Biochemist: A phenylalanine stands out on one of the target's strands, in a site otherwise rich in tyrosines and charged residues. Which proteins are we looking at?

Structural biologist: The target is a YwqK family toxin-antitoxin system antitoxin from Rhodospirillales, possibly just one domain of it. The binder is a nanobody. Every structure and every effect on binding here is computed by a predictive model, not measured.

Biochemist: Here is the target: MGLFEWIVLGQIMLLLYASNHITKQLGFIFEKLNEQTPIISIEDLVEREGLKYVKFTDIPLTGPAEGKDEDGFFVKRNYKDGKLNGVYEYYDNKGQLDSKRTYRNGELV

And the starting nanobody: QVQLVESGGGLVQPGGSLRLSCAASGFTDGIIVTNWYRQVPGQGLEWVTSIFRRGSTSYADSVKGRFTVSRDNPKSTVSLQMNSLKPEDTGVYYCMAITFLSPGRKHWGQGTQVTVSS

Folding the sequences together gives this model.
């Protein structure tokens, strides 16, 4: 194998290493962006015709939301298509989980 | 559905004591938190105290050390022991509960009058 082939092989190996490193960095950045995605706040929810929406949007909420409810109590709620679906957690005045229940299609299970 | 009925109000001299009760009926197993509010005539509602399902409590600064909230789970009753009463404690006392049956829906009692006066 001549000198030219060794140089080309070395450049290919550097490109593969750089590509793998960039892919790992992109994966890390993607995880950081997901971790930094704003959590939907209860205070930003509005109800229209029995369904929950993020204010100023027209698509019913699917996903988690948390924050203080109307009475100032911290809650974590899960929605699917604007209805409670999944675990609903209520927290006490010390920030500890007080109680939880499960909903399906807006109804207590 | 949950229904709340307050009792135990009355006229008492300054420095005296009263014990209010809030009796719940219906689907009481779904109650998350029970609150006491009071209303001074001509003004809005003032939060007084809360008791959560697991027994954690909190109090407004104006009543700390004088009022004690407690729960008798078998009877579905929340009590408010009011000691060292002052004229400024005068008002209509309401209990309010929040339940898992309709999250965000408030269930109010009719209120009981407490008057602290010589």
């Amino acid at each position: 194998m001549g000198l030219f082939e060794w140089i080309v092989l070395g450049q290919i190996m550097l490109l593969l290493y750089a590509s793998n490193h960039i892919t790992k960095q992109l994966g890390f950045i993607f995880e950081k962006l997901n971790e930094q995605t704003p959590i939907i706040s209860i205070e930003d929810l509005v109800e229209r015709e029995g369904l929950k929406y993020v204010k100023f949007t027209d698509i019913p909420l699917t996903g988690p939301a948390e924050g203080k409810d109307e009475d100032g109590f911290f809650v974590k709620r899960n929605y699917k298509d604007g209805k409670l679906n999944g675990v609903y957690e209520y927290y006490d005045n010390k920030g500890q989980l007080d109680s939880k229940r499960t909903y399906r299609n807006g109804e207590l299970v | 559905q949950v229904q709340l009925v307050e009792s135990g109000g009355g006229l008492v001299q300054p420095g005296g004591s009263l014990r209010l009760s809030c009796a719940a009926s219906g689907f009481t197993d779904g109650i998350i938190v029970t609150n006491w509010y009071r209303q001074v005539p001509g003004q809005g509602l003032e939060w007084v105290t809360s008791i959560f399902r697991r027994g954690s409590t909190s109090y407004a600064d104006s009543v700390k050390g004088r009022f004690t909230v407690s729960r008798d789970n078998p009877k579905s009753t929340v009590s408010l022991q009011m000691n060292s009463l002052k004229p400024e404690d005068t008002g209509v006392y309401y209990c309010m509960a929040i339940t898992f049956l309709s999250p965000g829906r408030k269930h109010w009692g009719q209120g009981t009058q407490v008057t602290v006066s010589s």

Numbering runs sequentially along each chain, with no antibody scheme. What does Asn35Trp + Phe100Tyr do, in CDR1 and CDR3?

Structural biologist: It scores below the starting design. Binder Asn35 only grazes that phenylalanine, target Phe73. Binder Phe100 lies against target Tyr88, Ser99, Lys100, Arg101 and Leu108, with a backbone hydrogen bond to Tyr103. The variant has no reliable placement, and neither substitution can be singled out.

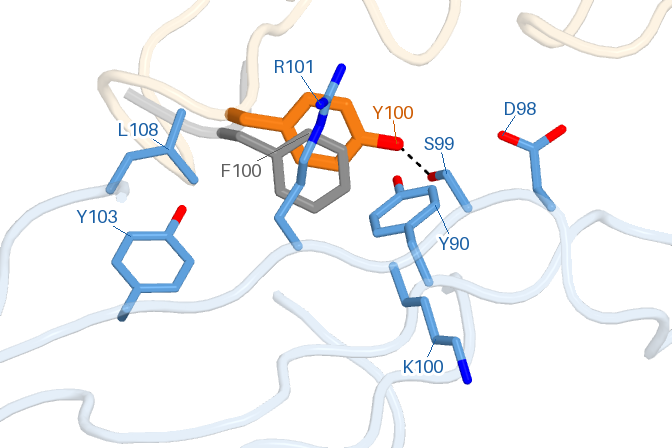
Phe100Tyr near target Tyr90, Ser99, Arg101 and Tyr103, with the old side chain gray, the new one orange and target residues blue. Only one of the repeated predictions is pictured each time, with dashes for its possible hydrogen bonds; the discussion ignores those that don't recur across predictions.

Biochemist: What about Lys106Glu, in CDR3?

Structural biologist: That is expected to reduce affinity. The lysine forms salt bridges with Glu70 and Asp71 on a target loop. The variant's position is uncertain, but a glutamate would presumably trade that attraction for repulsion.

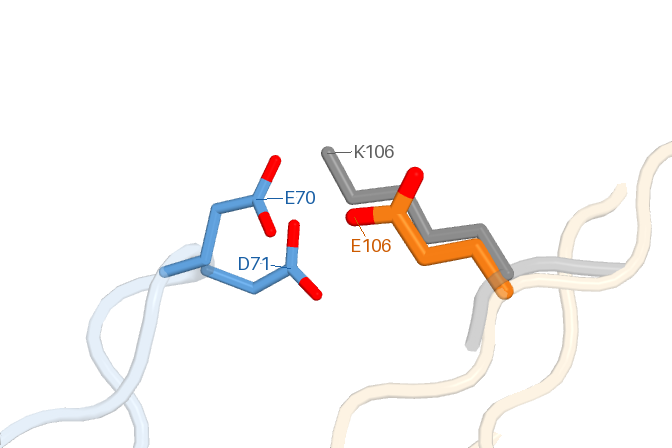
Lys106Glu laid onto the earlier design's pose, beside target Glu70 and Asp71.

Biochemist: And Phe100Tyr alone?

Structural biologist: It scores below the start, with no dependable pose. Tyrosine adds only a hydroxyl, but a buried hydroxyl needs room and a hydrogen-bond partner, which it may lack in this design.

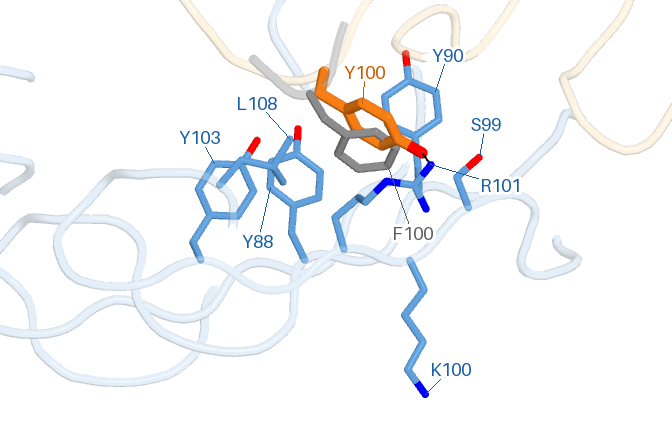
Phe100Tyr among target Tyr88, Ser99, Lys100 and Arg101.

Biochemist: How does Asn35Phe fare?

Structural biologist: It is expected to enhance affinity and becomes the running best. Where asparagine hardly reaches target Phe73, the new ring rests against it and Asp71. Binder Val33 and Ile98 leave Phe73, Ile98 meets target Tyr90, and binder Ser58 loses target Asn93. Pairing two aromatic rings probably outweighs those losses.

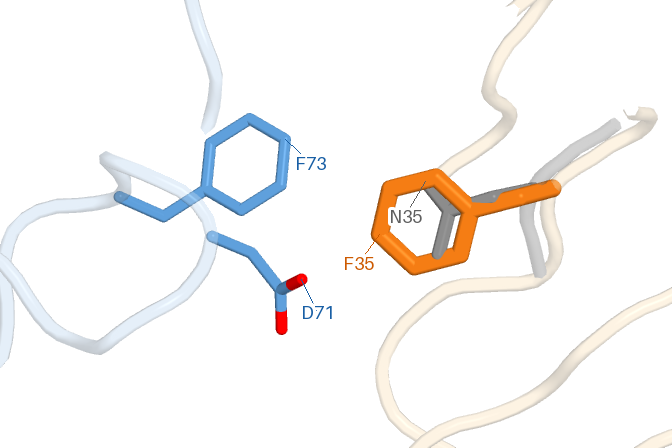
Asn35Phe with target Asp71 and Phe73.

Biochemist: With Phe35 carried forward, what does Phe100Tyr do?

Structural biologist: The design scores far below the running best. Phe100's broad contact, from target Tyr88 to Leu108, gives way to an unresolved arrangement. Phe35 evidently does not help accommodate the hydroxyl.

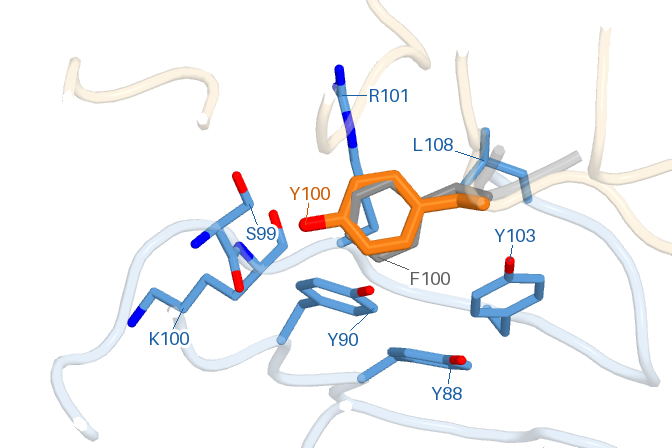
Phe100Tyr with target Tyr88, Arg101, Tyr103 and Leu108.

Biochemist: And Arg54Ser + Phe100Tyr, which also changes CDR2?

Structural biologist: A large reduction in affinity is expected. Binder Arg54 lies along target Asp98 and hydrogen-bonds to it. The variant cannot be placed with confidence, and since the tyrosine alone already does that, we learn little about the serine.

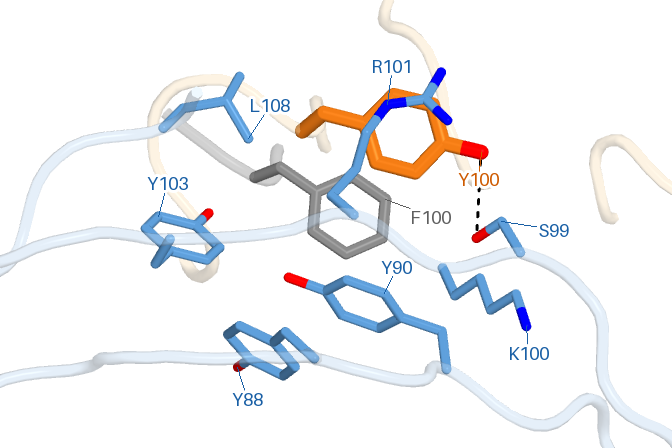
Phe100Tyr beside target Tyr90, Ser99, Lys100 and Arg101.

Biochemist: What happens with Phe52His + Gly104Lys?

Structural biologist: The pair scores far below the running best. Phe52, in CDR2, spans target Phe73, Tyr90, Asp92, Asn93 and Asp98, while Gly104, in CDR3, just brushes target Glu70. No trustworthy pose emerges. The smaller, more polar histidine may cover that patch poorly, or lysine may disturb a loop that relies on glycine's flexibility.

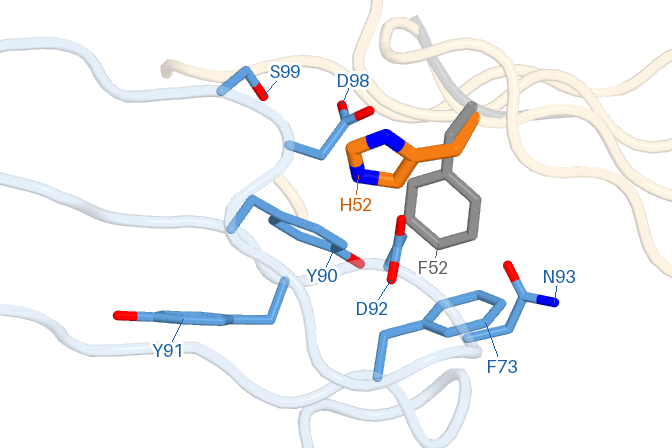
Phe52His laid onto the earlier design's pose, near target Phe73, Tyr90, Asp92 and Asp98.

Biochemist: What about Arg54Ser by itself?

Structural biologist: It is expected to reduce affinity sharply, and the model settles on no clear complex. Serine keeps the backbone that bonds to target Asp98, so the arginine's length or positive charge probably matters beside that acidic residue.

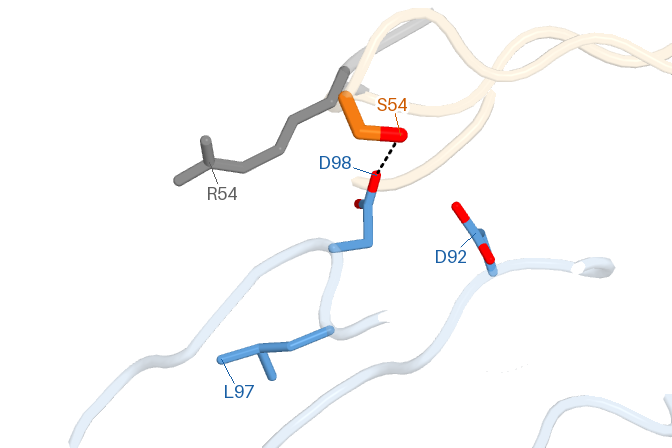
Arg54Ser with target Asp92, Leu97 and Asp98.

Biochemist: How does Phe52Trp compare?

Structural biologist: It scores far below the running best, again without a convincing pose. Tryptophan stays aromatic, but its larger ring system may not fit where phenylalanine sits, between target Phe73 and Asp98.

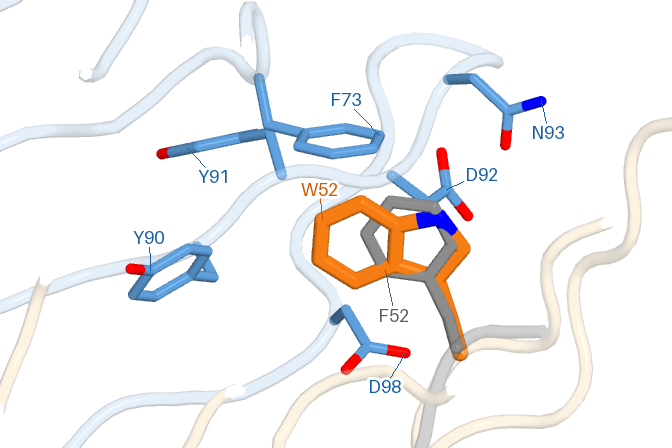
Phe52Trp among target Phe73, Tyr90, Asp92 and Asp98.

Biochemist: Staying in CDR2, what does Ser56Asn do?

Structural biologist: Affinity is expected to fall. Serine touches target Asp92 and hydrogen-bonds to Asn93. Asparagine hydrogen-bonds to both and also reaches Lys94, so the contacts do not explain the result. Extra polar contacts need not repay the cost of displacing water.

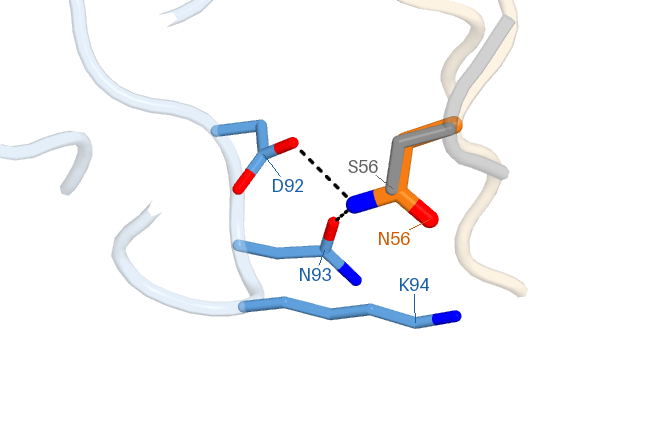
Ser56Asn with target Asp92, Asn93 and Lys94.

Biochemist: And Ser56Gly?

Structural biologist: That scores far below the running best, and its placement is doubtful. Glycine has no side chain to offer target Asp92 or Asn93, and it may loosen CDR2. Of the residues tried here, serine seems the best compromise between size and polarity.

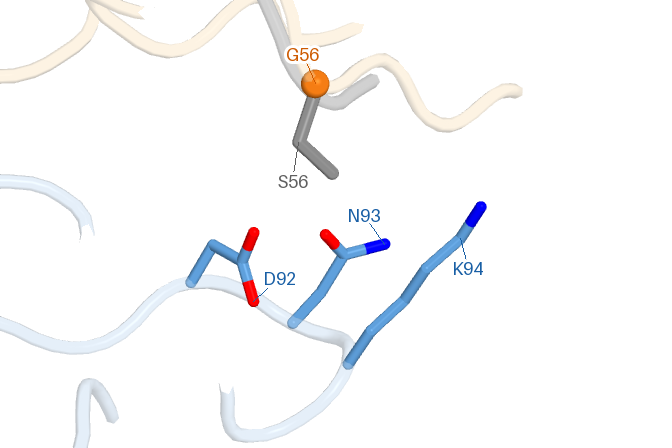
Ser56Gly near target Asp92, Asn93 and Lys94.

Biochemist: What comes of Arg53Gln + Phe100Tyr?

Structural biologist: Together they score above the running best and replace it. Arg53, in CDR2, sits close to the like-charged target Arg101. Neutral Gln53 instead lies against and hydrogen-bonds to target Ser99, with a backbone bond to Asp98. Tyr100 keeps the phenylalanine's contacts, adds packing on target Tyr90 and Tyr103, and hydrogen-bonds to Ser99 and the backbones of Ser99 and Lys100. Binder Val33 moves from Tyr90 to Phe73, and binder Phe52 loses Tyr90 and Asn93.

Removing the repulsion may let the tyrosine settle, since it fares poorly whenever Arg53 is present. But Gln53 is never tested alone, so the credit belongs to the pair.

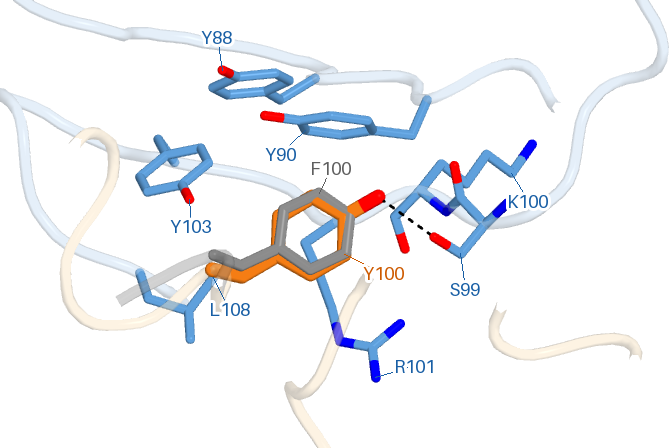
Phe100Tyr with target Tyr90, Ser99, Lys100 and Tyr103.

Biochemist: Keeping that pair, what does Ser50Gln do in CDR2?

Structural biologist: It is expected to enhance affinity and is carried forward. Serine scarcely meets target Phe73, whereas the longer glutamine lies against it. Binder Ile98 regains Phe73 too, though Phe35 loses target Asp71. The gain plausibly comes from enclosing Phe73 more fully.

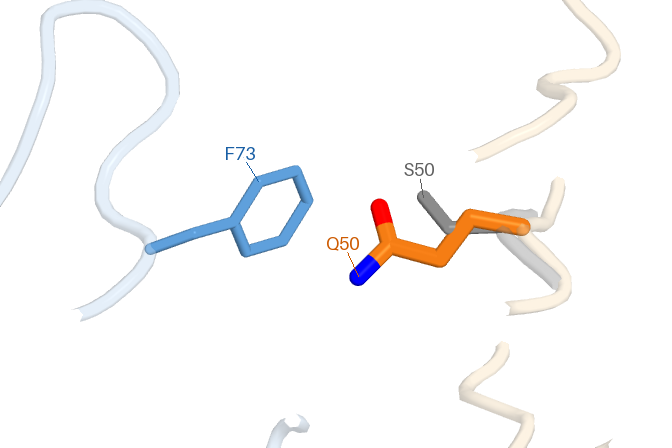
Ser50Gln beside target Phe73.

Biochemist: And Ile98Phe, in CDR3?

Structural biologist: This design scores below the running best. Isoleucine bridges target Phe73 and Tyr90, while phenylalanine keeps Phe73 but exchanges Tyr90 for Asp71. Binder Val33 also loses Phe73, although Phe52 regains target Asn93. An acidic neighbor is probably a poorer partner for a hydrophobic side chain than the tyrosine ring.

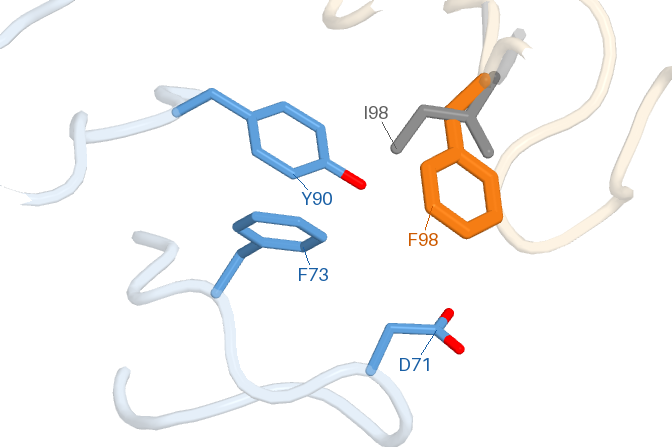
Ile98Phe with target Asp71, Phe73 and Tyr90.

Biochemist: What about Leu101Asp, in the same loop?

Structural biologist: It is expected to reduce affinity greatly. Both residues only skim target Leu108, so direct contacts explain little. Elsewhere, binder Phe27 loses Leu108, and Val33 and Ile98 lose Phe73, while Phe35 picks up target Asp71 and Arg54 bonds to the backbone of target Leu97. Leucine may support the shape of CDR3 in a way a charged residue cannot.

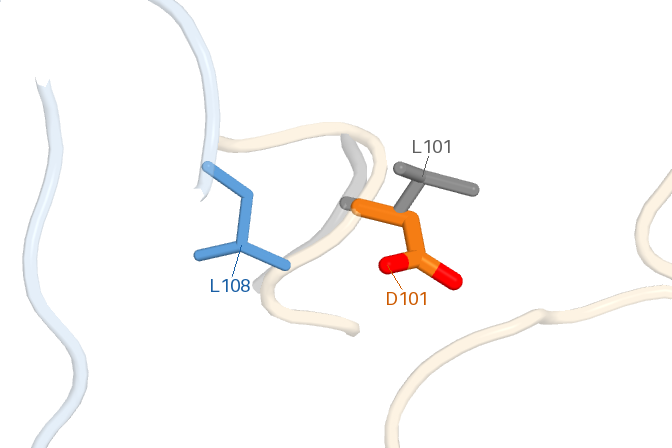
Leu101Asp near target Leu108.

Biochemist: How does Arg54Ser behave in this background?

Structural biologist: It scores far below the running best. Serine keeps the arginine's packing and backbone bond with target Asp98, and even adds a hydrogen bond, but the binder shifts. Its Val33 and Gln50 leave target Phe73 and its Phe27 leaves Leu108, while Phe52 meets target Tyr90 and Ile98 meets Asp71. The arginine may help hold the whole nanobody in register.

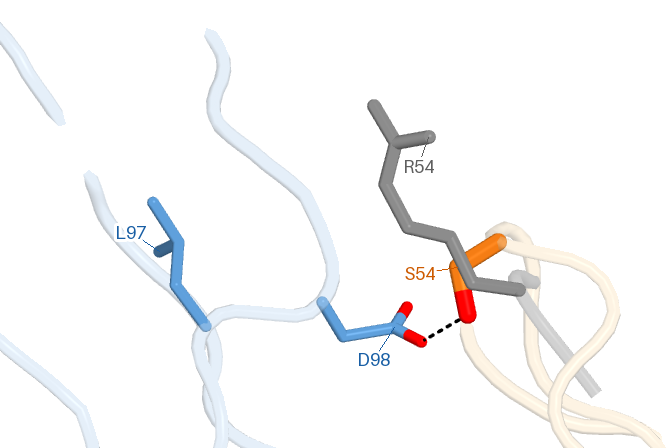
Arg54Ser with target Leu97 and Asp98.

Biochemist: What does the reversion Phe35Asn do?

Structural biologist: Affinity is expected to drop steeply. Phenylalanine rests on target Phe73, but asparagine makes no lasting contact with the target. Binder Gln50 and Ile98 also lose Phe73, and Phe27 loses Leu108, though Phe52 regains Asn93. This suggests that Phe35 organizes its neighbors as well as contributing its own ring.

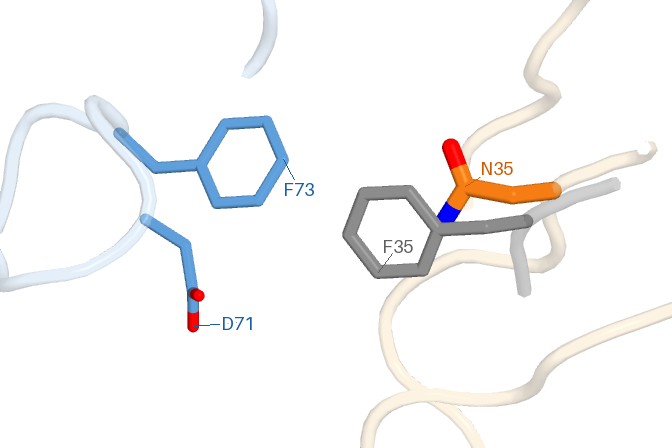
Phe35Asn beside target Asp71 and Phe73.

Biochemist: And Ile98Leu + Lys106Arg?

Structural biologist: The combination scores far below the running best. Leucine keeps target Phe73 but swaps Tyr90 for Asp71, as phenylalanine does. Arginine preserves the lysine's salt bridge to Asp71, and binder Pro103 loses target Tyr88. Losing those tyrosine contacts may be the cost, but the two substitutions cannot be separated.

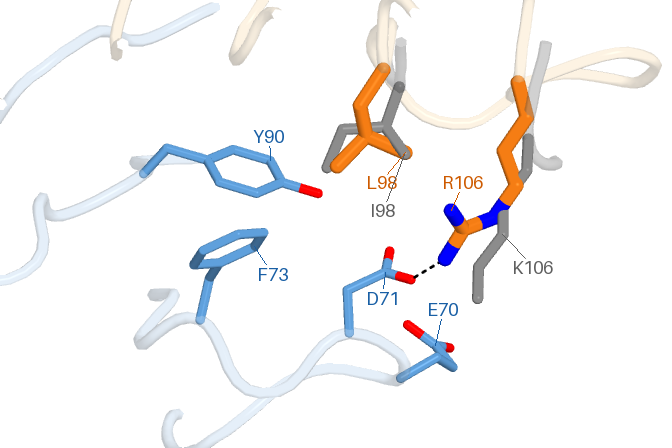
Ile98Leu + Lys106Arg with target Glu70, Asp71, Phe73 and Tyr90.

Biochemist: Which design is best overall?

Structural biologist: The one carrying Asn35Phe + Ser50Gln + Arg53Gln + Phe100Tyr. It scores far above the start, although its predicted interface is only moderately confident.

Its sequence is: QVQLVESGGGLVQPGGSLRLSCAASGFTDGIIVTFWYRQVPGQGLEWVTQIFQRGSTSYADSVKGRFTVSRDNPKSTVSLQMNSLKPEDTGVYYCMAITYLSPGRKHWGQGTQVTVSS

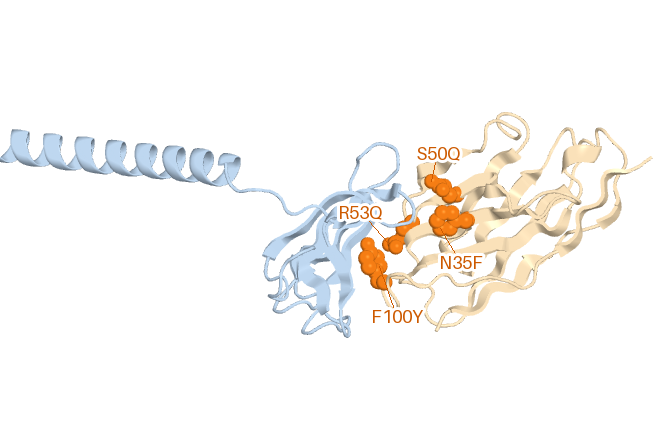
The whole final complex, with the target pale blue, the binder pale orange and side chains that differ from the start as orange spheres.

Biochemist: So what does this target want from a binder?

Structural biologist: The predictions favor enclosing target Phe73, using the binder's Phe35, Val33, Gln50, Phe52 and Ile98, with Ile98 also reaching target Tyr90. They favor a second anchor at binder position 100, an aromatic ring against target Tyr88 and the Ser99 to Arg101 stretch. Tyrosine is preferred there only together with neutral Gln53. Around these anchors, they favor the binder's long, basic Arg54 at target Asp98, small, polar Ser56 at Asp92, and positive Lys106 at Asp71, while keeping hydrophobic Leu101.

They disfavor acidic residues at binder positions 101 and 106, tryptophan at 52, phenylalanine at 98, serine at 54, asparagine at 35, glycine or asparagine at 56, and Tyr100 while Arg53 still sits near the target's Arg101.